Target, the 4-vinyl reductase 4VR from Methanotorris formicicus: MSYIAIKKIKEKGSEITLYEIGYEFGKFLKPKNIRELKTFFRKNNLGILEIESRKPFILKVRECAMCGGLEINEPICYFDAGLLAGALECILNKTVVVDEIKCMGQGYDACYFKIGVVNNNPTISEY

Starting binder, a nanobody (VHH): EVQLVESGGGLVQAGGSLRLSCVASGISSNGGARAWYRQPPGNERDWVATIYYGRTYYADSVKGRFTVSRDNAKNTLYLQMNSLEPEDTATYYCWDLRNDIWGQGTLVTVSS

Computed backbone of the complex, before any changes:
């Protein structure tokens, strides 16, 4: 995907559309736990899904299929973010939002996704 | 450099309305998750509402009465509070998921 195409997607607000498509897909998968989701990523060549941190809750995807070979200045993996959100809602039985904070297209070693549970109080987090 | 600044709090009669604002600086508004929380006097901070791109989420206690919205061009988050009740009295805080930062809060007092 070229830098120009990514820029056009953002101009039209297509980030939310990609996120929503991913979200519906993740909900459709109905994984019971993160291990099933890791297996899905591996079997479908989406990358290698790992838990980077539990507090704050961060997942990472190594060898990400969405942004490999791109040269961009911001995170762009909206479909993956949505997929993780929809899948995690099934696993956690809670509404979540997922935001990509670092992307392989930017030159990082993986794509990093920060998980926000919508109805949690962040100041009560256990660390 | 990175900060959130809430405003619009004050004293209001029960049944009244109030609109809170949260202006962000030092971070771009890109549709990422931002939320309102509130801390009633002597109590823990409670989640109120979240906006993420075009989706909104509300705590059951405020659903139908409060509306969260944002203006990405002004990098500003809003909370419209209608049909206010004394139990809505709290310091209201703005929060940004990506940067995990909070504003200083704005006090809302609802009198009977």
């Amino acid at each position: 995907m070229s830098y120009i195409a990514i820029k056009k997607i953002k101009e039209k607000g297509s980030e939310i559309t990609l996120y929503e498509i991913g979200y519906e897909f993740g909900k459709f998968l109905k994984p019971k736990n993160i291990r099933e989701l890791k297996t899905f990523f591996r079997k479908n060549n989406l990358g290698i899904l790992e838990i980077e941190s539990r507090k704050p809750f961060i997942l990472k995807v190594r060898e990400c299929a969405m942004c490999g070979g791109l040269e961009i200045n911001e995170p762009i993996c909206y479909f993956d973010a949505g997929l993780l959100a929809g899948a995690l809602e099934c696993i956690l039985n809670k509404t979540v939002v997922v935001d990509e904070i670092k992307c392989m297209g930017q030159g990082y070693d993986a794509c990093y996704f920060k998980i926000g549970v919508v109805n949690n109080n962040p100041t009560i987090s256990e660390y | 450099e990175v900060q959130l600044v809430e405003s619009g709090g004050g004293l209001v009669q029960a049944g009244g309305s109030l609109r809170l604002s949260c202006v962000a600086s030092g971070i771009s508004s890109n549709g990422g998750a931002r939320a309102w929380y509130r801390q009633p006097p002597g109590n823990e901070r409670d989640w109120v509402a979240t906006i993420y791109y075009g989706r909104t989420y509300y705590a059951d206690s405020v659903k139908g009465r409060f509306t969260v919205s944002r203006d990405n061009a002004k990098n500003t988050l809003y909370l419209q509070m209608n049909s206010l009740e004394p139990e809505d009295t709290a310091t209201y805080y703005c929060w940004d998921l990506r940067n995990d930062i909070w504003g200083q809060g704005t006090l809302v007092t609802v009198s009977s």

The site on the target combines a helical patch (Glu15, Ile16, Tyr19, Glu20, Tyr23), strands carrying Val97 to Ile101 and Lys114 to Gly116, and a loop from Val118 to Pro122. The nanobody's CDR2 meets the helix and neighbouring strand, CDR3 lies against the strands, and framework aromatics cover the loop. Numbering is sequential along each chain, with no antibody scheme applied.

Every structure and binding outcome here is computed, not measured. Each design is compared with the template, the best design up to that point, beginning with the starting nanobody.

## Design 1: position 33

With threonine in place of Ala33 in CDR1, the binder should bind about as avidly as the template. Threonine keeps alanine's contact with the target's Val97 and adds hydrogen bonds to its Asp99. However, the binder's Arg98 loses its salt bridge to that aspartate, so the gains and losses may cancel. The template stays.

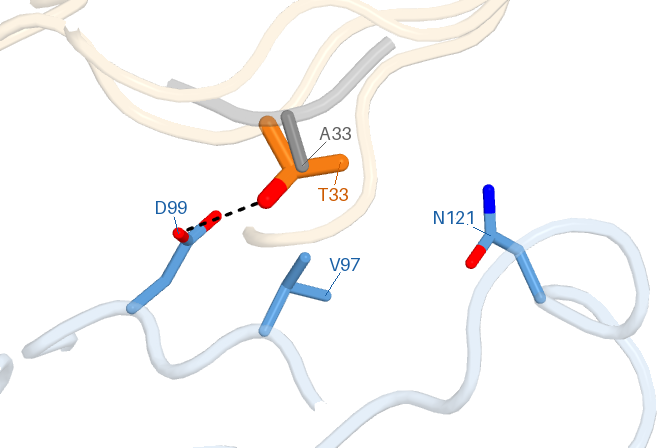
Threonine in place of Ala33 near target Val97 and Asp99, with the old side chain gray, the new one orange and target residues blue. Throughout, dashed lines are the polar contacts of just the one model drawn; some don't hold up in repeat predictions, and the text doesn't count them.

## Design 2: positions 97 and 100

The predicted outcome of tyrosine in place of Leu97 and glutamine in place of Asp100, both in CDR3, is no real change in binding. Leucine lies against the target's Lys114 and Gly116, with a backbone hydrogen bond to Lys114. Tyrosine instead meets target Ile124 and Ser125, while the glutamine finds no lasting partner. The binder shifts, exchanging some framework contacts for CDR1 contacts, and neither change is kept.

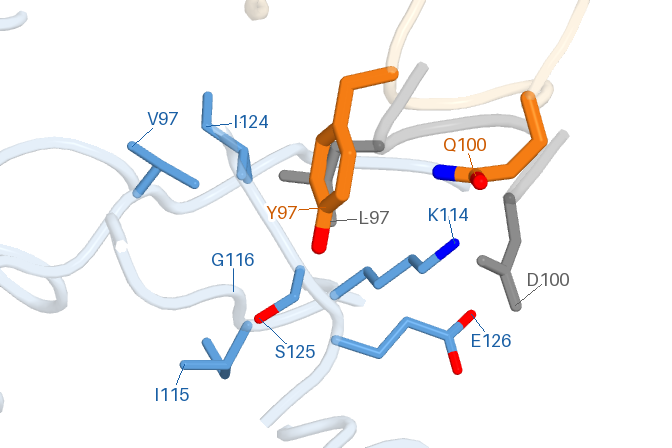
Tyrosine in place of Leu97 and glutamine in place of Asp100, with target Lys114, Gly116, Ile124 and Ser125.

## Design 3: position 57

The variant with phenylalanine in place of Tyr57 in CDR2 shows essentially unchanged predicted binding. Either ring rests against the target's Thr95 and Val118, which suggests that the hydroxyl contributes little. The template keeps its tyrosine.

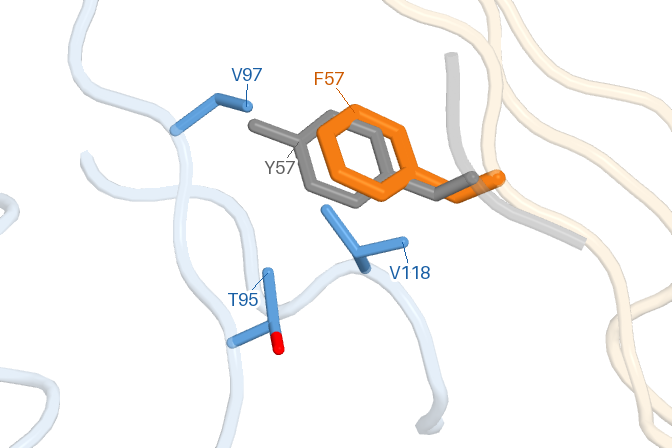
Phenylalanine in place of Tyr57, with target Thr95, Val97 and Val118.

## Design 4: position 54

With asparagine in place of Gly54 in CDR2, the binder should bind about as well as the template. Glycine only grazes the target's Ile16, and asparagine is similarly marginal beside Ile16 and Glu20. The added amide apparently finds little to do, and it is not kept.

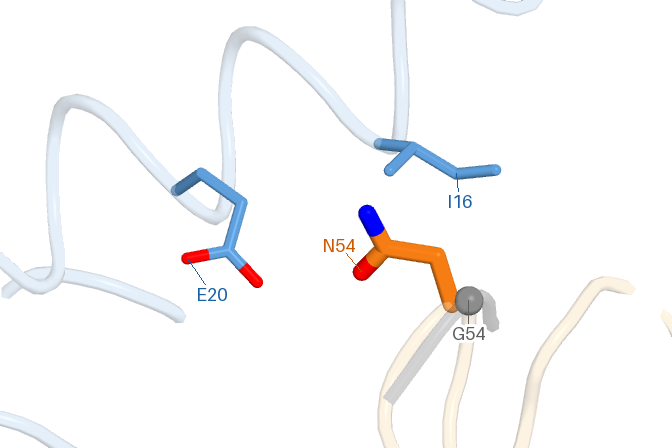
Asparagine in place of Gly54, with target Ile16 and Glu20.

## Design 5: position 97

The predicted outcome of glycine in place of Leu97 is no real change in binding. Packing against the target's Lys114 and Gly116 disappears, but the backbone hydrogen bond to Lys114 needs no side chain and survives. The binder also loses Arg98's salt bridge while CDR1 gains hydrogen bonds to target Pro75 and Asp99, which may compensate. Leucine stays.

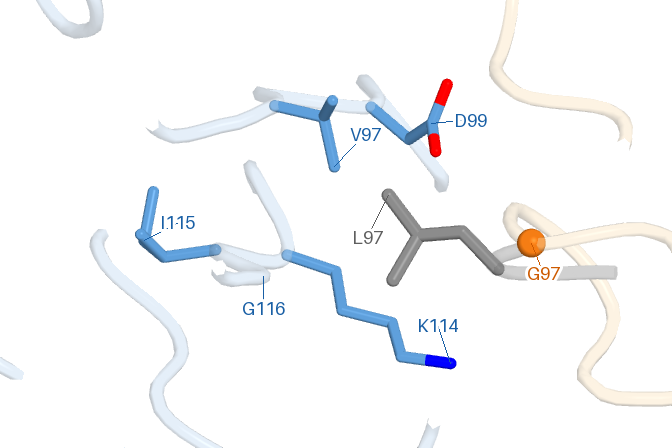
Glycine in place of Leu97, with target Asp99, Lys114 and Gly116.

## Design 6: positions 33, 53 and 97

The variant with leucine in place of Ala33, valine in place of Tyr53 and valine in place of Leu97 shows greatly reduced predicted binding. The original residues touch the target's Val97, Ile16 and Lys114, respectively. The new binder cannot be placed reliably, so there are no contacts to explain the loss or single out a change. All three are dropped.

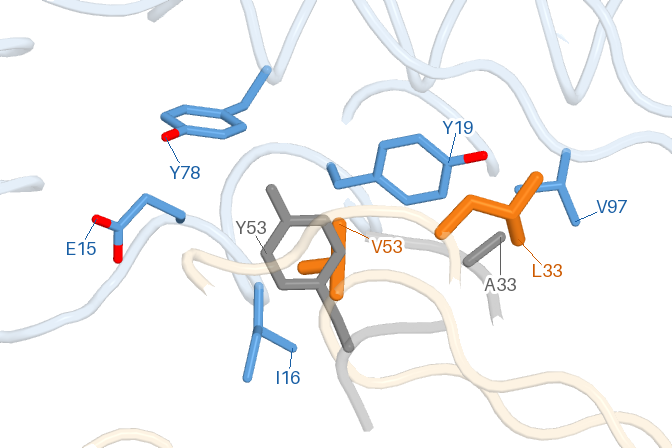
Valine in place of Tyr53 and leucine in place of Ala33, with target Ile16, Tyr19 and Val97.

## Design 7: positions 30 and 31

With serine in place of Asn30 and threonine in place of Gly31, the binder should bind more avidly than the template. Neither original CDR1 residue has a lasting contact with the target. Serine has none either, and threonine just brushes target Glu15. Elsewhere, the binder's Arg98 gains a backbone hydrogen bond to target Lys114.

Direct contacts explain little here. Replacing a flexible glycine may steady the loop, but the two changes are not separated. This design becomes the template.

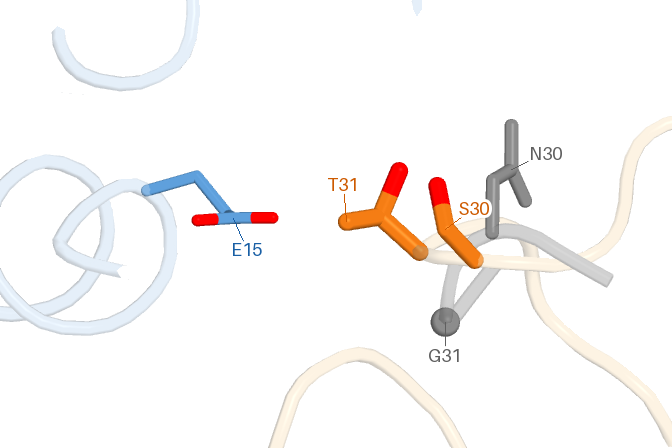
Serine in place of Asn30 and threonine in place of Gly31, with target Glu15.

## Design 8: position 97

The predicted outcome of isoleucine in place of Leu97 is a loss of binding. The backbone bond to the target's Lys114 remains, but packing against Lys114 and Gly116 goes, as does the neighbouring bond from the binder's Arg98. Glycine gave up the same packing without penalty on the earlier template, so that alone is an unlikely explanation. Isoleucine branches next to the backbone and may sit awkwardly against the strand. The template stays.

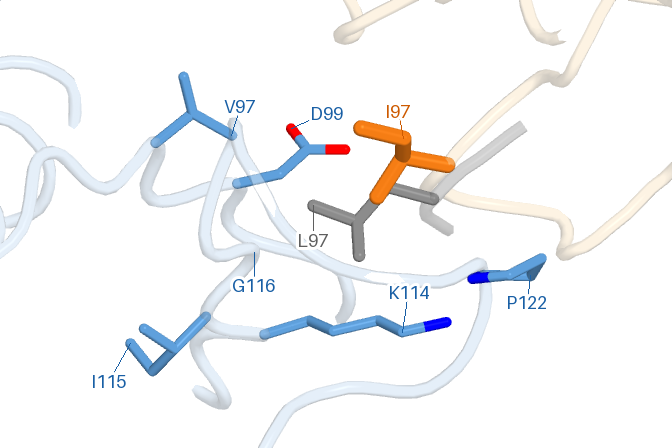
Isoleucine in place of Leu97, with target Lys114, Ile115 and Gly116.

## Design 9: positions 33 and 100

The variant with glutamine in place of Ala33 and tyrosine in place of Asp100 shows sharply reduced predicted binding. Glutamine still touches the target's Val97, and tyrosine lies against target Pro56 and Lys114, where aspartate made only glancing contact. Yet the binder loses the hydrogen bonds from Leu97 to target Lys114 and from Tyr52 to target Tyr19. Added bulk at either position may disturb them. Neither change is kept.

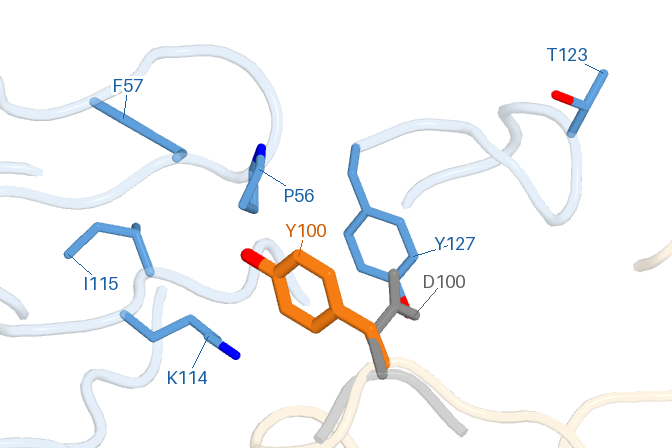
Tyrosine in place of Asp100, with target Pro56, Lys114 and Thr123.

## Design 10: positions 57 and 98

With tryptophan in place of Tyr57 and leucine in place of Arg98, the binder should bind less avidly than the template. The larger ring adds the target's Val97 to its contacts. Leucine still touches target Ile101 but lacks arginine's salt bridge to Asp99 and hydrogen bonds to Glu100 and Lys114. The binder's Tyr52 also loses its bond to target Tyr19. These polar losses may outweigh the extra packing, though either change could be responsible. Both are dropped.

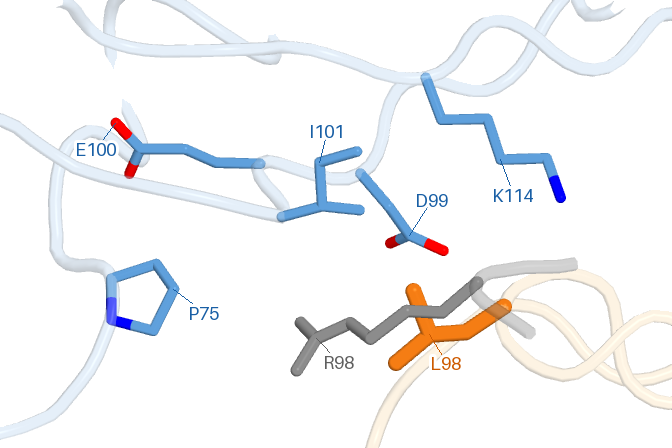
Leucine in place of Arg98, with target Asp99, Glu100, Ile101 and Lys114.

## Design 11: positions 55, 57 and 100

The predicted outcome of isoleucine in place of Arg55, asparagine in place of Tyr57 and threonine in place of Asp100 is a large loss of binding. Isoleucine touches the target's Tyr19 and Glu20 but cannot form arginine's salt bridge to Glu20. The small, polar asparagine no longer covers target Val118. Threonine gains a hydrogen bond to target Lys114, but the binder shifts and loses framework contact with the target's loop. The cost cannot be assigned to one change, and the template stays.

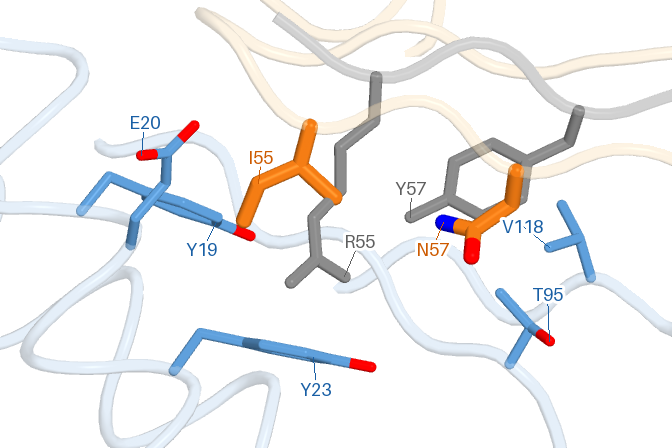
Isoleucine in place of Arg55 and asparagine in place of Tyr57, with target Glu20, Tyr23, Thr95 and Val118.

## Design 12: positions 32 and 50

The variant with lysine in place of Gly32 and methionine in place of Thr50 shows reduced predicted binding. Lysine, like glycine, only skims the target's Asp99 and forms no salt bridge. Methionine reaches target Val97 and Val118, where threonine hardly made contact. The binder shifts, however, and its Ala33 and Tyr37 lose their partners, suggesting that the extra bulk displaces existing contacts. Neither change is kept.

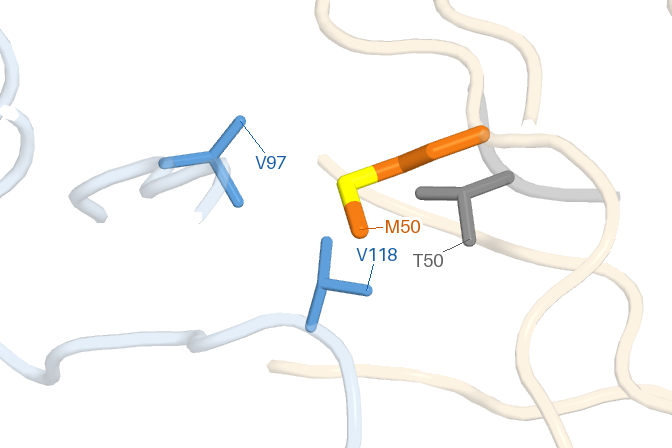
Methionine in place of Thr50, with target Val97 and Val118.

## Design 13: positions 52, 57 and 99

With arginine in place of Tyr52, leucine in place of Tyr57 and proline in place of Asn99, the binder should bind far less avidly than the template. The changes remove the rings that meet the target's Tyr19, Val97 and Val118, and proline restricts the CDR3 backbone. No dependable arrangement of the complex emerges, so the cause remains open. All three are dropped.

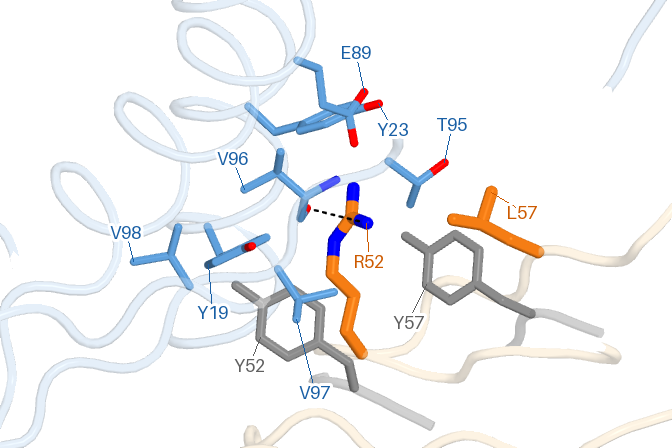
Arginine in place of Tyr52 and leucine in place of Tyr57, with target Tyr19, Thr95, Val97 and Val98.

## Design 14: positions 52, 57 and 98

The predicted outcome of asparagine in place of Tyr52, phenylalanine in place of Tyr57 and lysine in place of Arg98 is a gain in binding. Asparagine preserves the hydrogen bond to the target's Tyr19 and the contact with Val97, while giving up Val98. Phenylalanine covers the same surface as tyrosine. Lysine retains only the contact with target Ile101, and the salt bridges from binder positions 55 and 98 both disappear.

In return, the binder's Ala33 gains a backbone bond to target Asp99, and its Leu97 spreads onto target Asp99 and Ile115. Smaller side chains may let the binder settle closer to the strands. Phenylalanine alone was neutral earlier, but the other changes are not separated. This design becomes the template.

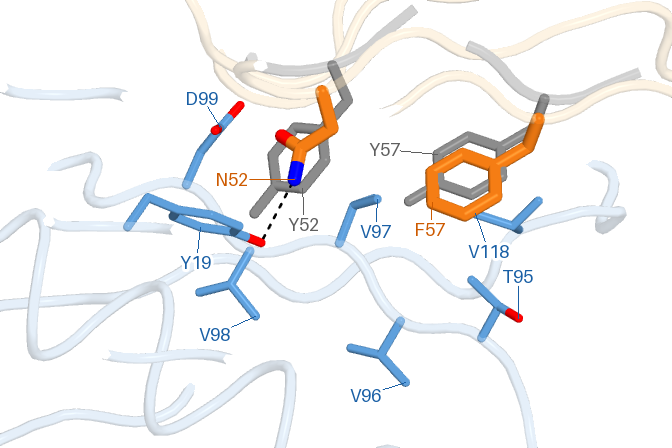
Asparagine in place of Tyr52 and phenylalanine in place of Tyr57, with target Tyr19, Thr95, Val97 and Val118.

## Design 15: positions 31, 53 and 97

The variant with isoleucine in place of Thr31, alanine in place of Tyr53 and valine in place of Leu97 shows greatly reduced predicted binding. Tyr53 covers the target's Glu15, Ile16, Tyr19 and Tyr78. Alanine reaches only Tyr19, although the new isoleucine spreads over that patch. Valine keeps the backbone bond to target Lys114 but loses leucine's packing, echoing the similarly branched isoleucine in design 8. Both the missing ring and the branching may contribute. The template stays.

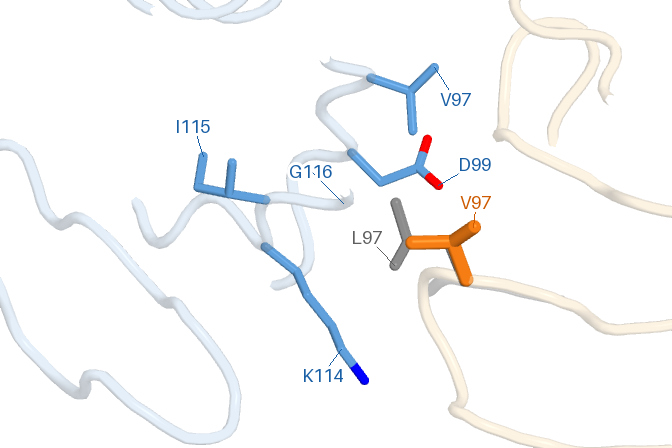
Valine in place of Leu97, with target Val97, Asp99, Lys114 and Gly116.

## Design 16: positions 55 and 97

With isoleucine in place of Arg55 and glutamine in place of Leu97, the binder should bind far less avidly than the template. Isoleucine keeps arginine's contact with the target's Tyr23 and adds Tyr19 and Glu20. Glutamine hydrogen-bonds to the backbone of target Val97 but loses leucine's broad packing across the strands. Burying an amide there, or an oily group beside Glu20, could be costly. Neither change is kept.

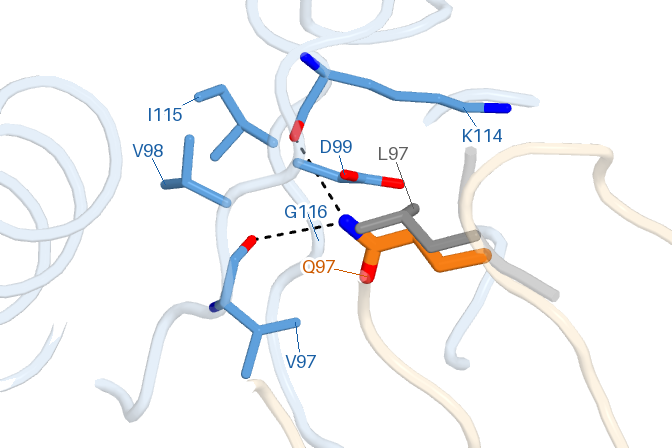
Glutamine in place of Leu97, with target Val97, Asp99, Lys114 and Gly116.

## Design 17: positions 28, 52 and 97

The predicted outcome of asparagine in place of Ser28, glutamine in place of Asn52 and phenylalanine in place of Leu97 is no real change in binding. The new asparagine merely brushes the target's Glu74. Glutamine keeps the bond to target Tyr19 and adds bonds to Asp99 and the Val98 backbone, while phenylalanine matches leucine's contacts. The extra hydrogen bonds bring no evident net benefit, and the template stays.

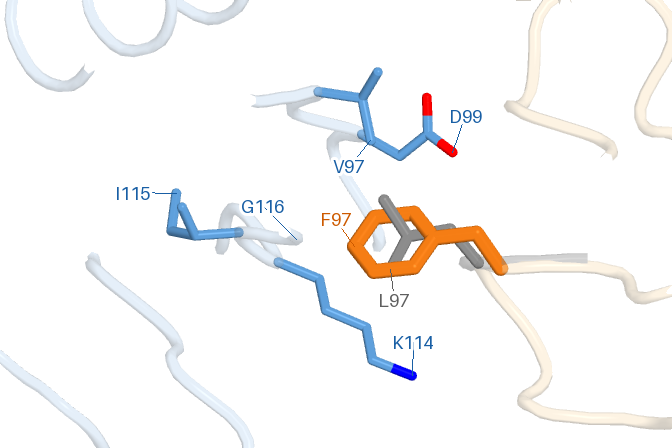
Phenylalanine in place of Leu97, with target Val97, Asp99, Lys114 and Gly116.

## Design 18: position 97

The variant with only phenylalanine in place of Leu97 shows improved predicted binding. Like leucine, the ring lies across the target's Val97, Asp99, Lys114, Ile115 and Gly116, with the backbone bond to Lys114 intact. The binder's Ala33 loses its bond to target Asp99, so the contacts alone do not explain the gain. A broad, flat ring may cover the surface over Gly116 more fully. The comparison also suggests that the other changes in design 17 offset this benefit. This design becomes the template.

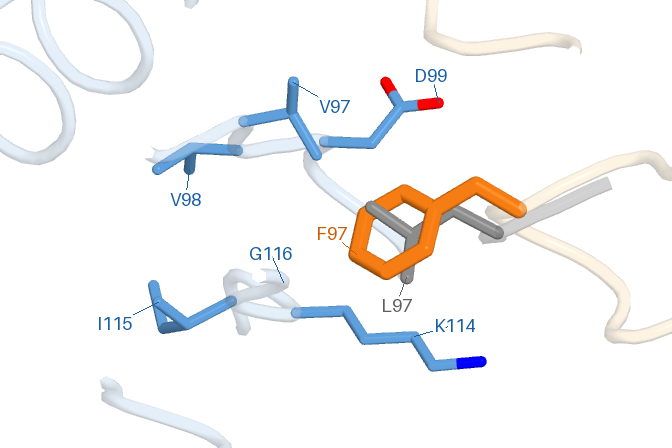
Phenylalanine in place of Leu97, with target Val97, Asp99, Lys114, Ile115 and Gly116.

## What the predictions favor

The best design overall is design 18: EVQLVESGGGLVQAGGSLRLSCVASGISSSTGARAWYRQPPGNERDWVATINYGRTFYADSVKGRFTVSRDNAKNTLYLQMNSLEPEDTATYYCWDFKNDIWGQGTLVTVSS

It carries Ser30, Thr31, Asn52, Phe57, Phe97 and Lys98. Its interface is modelled with confidence, and it is predicted to bind far better than the starting nanobody.

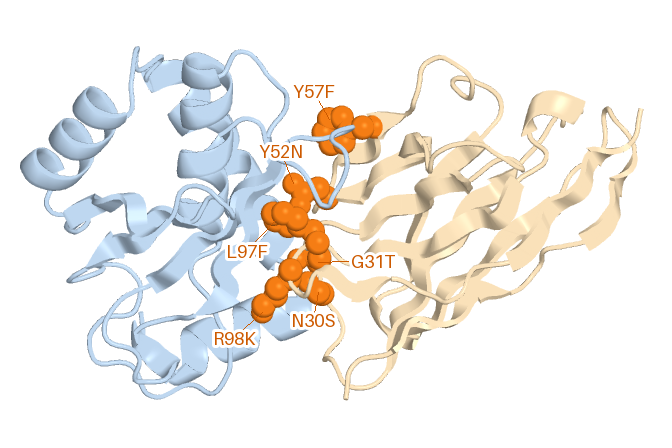
The whole final complex, with the target pale blue, the binder pale orange and side chains that differ from the start as orange spheres.

Against the target's strands, the predictions favor phenylalanine at binder position 97, with its backbone bonded to target Lys114. Beside it, the binder's Lys98 lies against target Asp99 and Ile101, and a small residue at 33 meets target Val97. Against the helix, they favor the binder's Thr31 and Tyr53 around target Glu15 and Ile16, a compact hydrogen-bonding residue at 52 for target Tyr19, and Arg55 beside target Tyr23. A phenylalanine or tyrosine at binder position 57 covers target Thr95 and Val118, while the binder's Tyr37, Trp47, Trp95 and Trp102 hold the target's loop from Val118 to Pro122.

Salt bridges appear dispensable, and extra contacts do not reliably help. The clearest thing to avoid is isoleucine at binder position 97. On evidence from combined changes only, the predictions also disfavor valine or glutamine there, bulk at 33 or at 32 and 50, isoleucine at 55, and removing the ring at 53 or 57.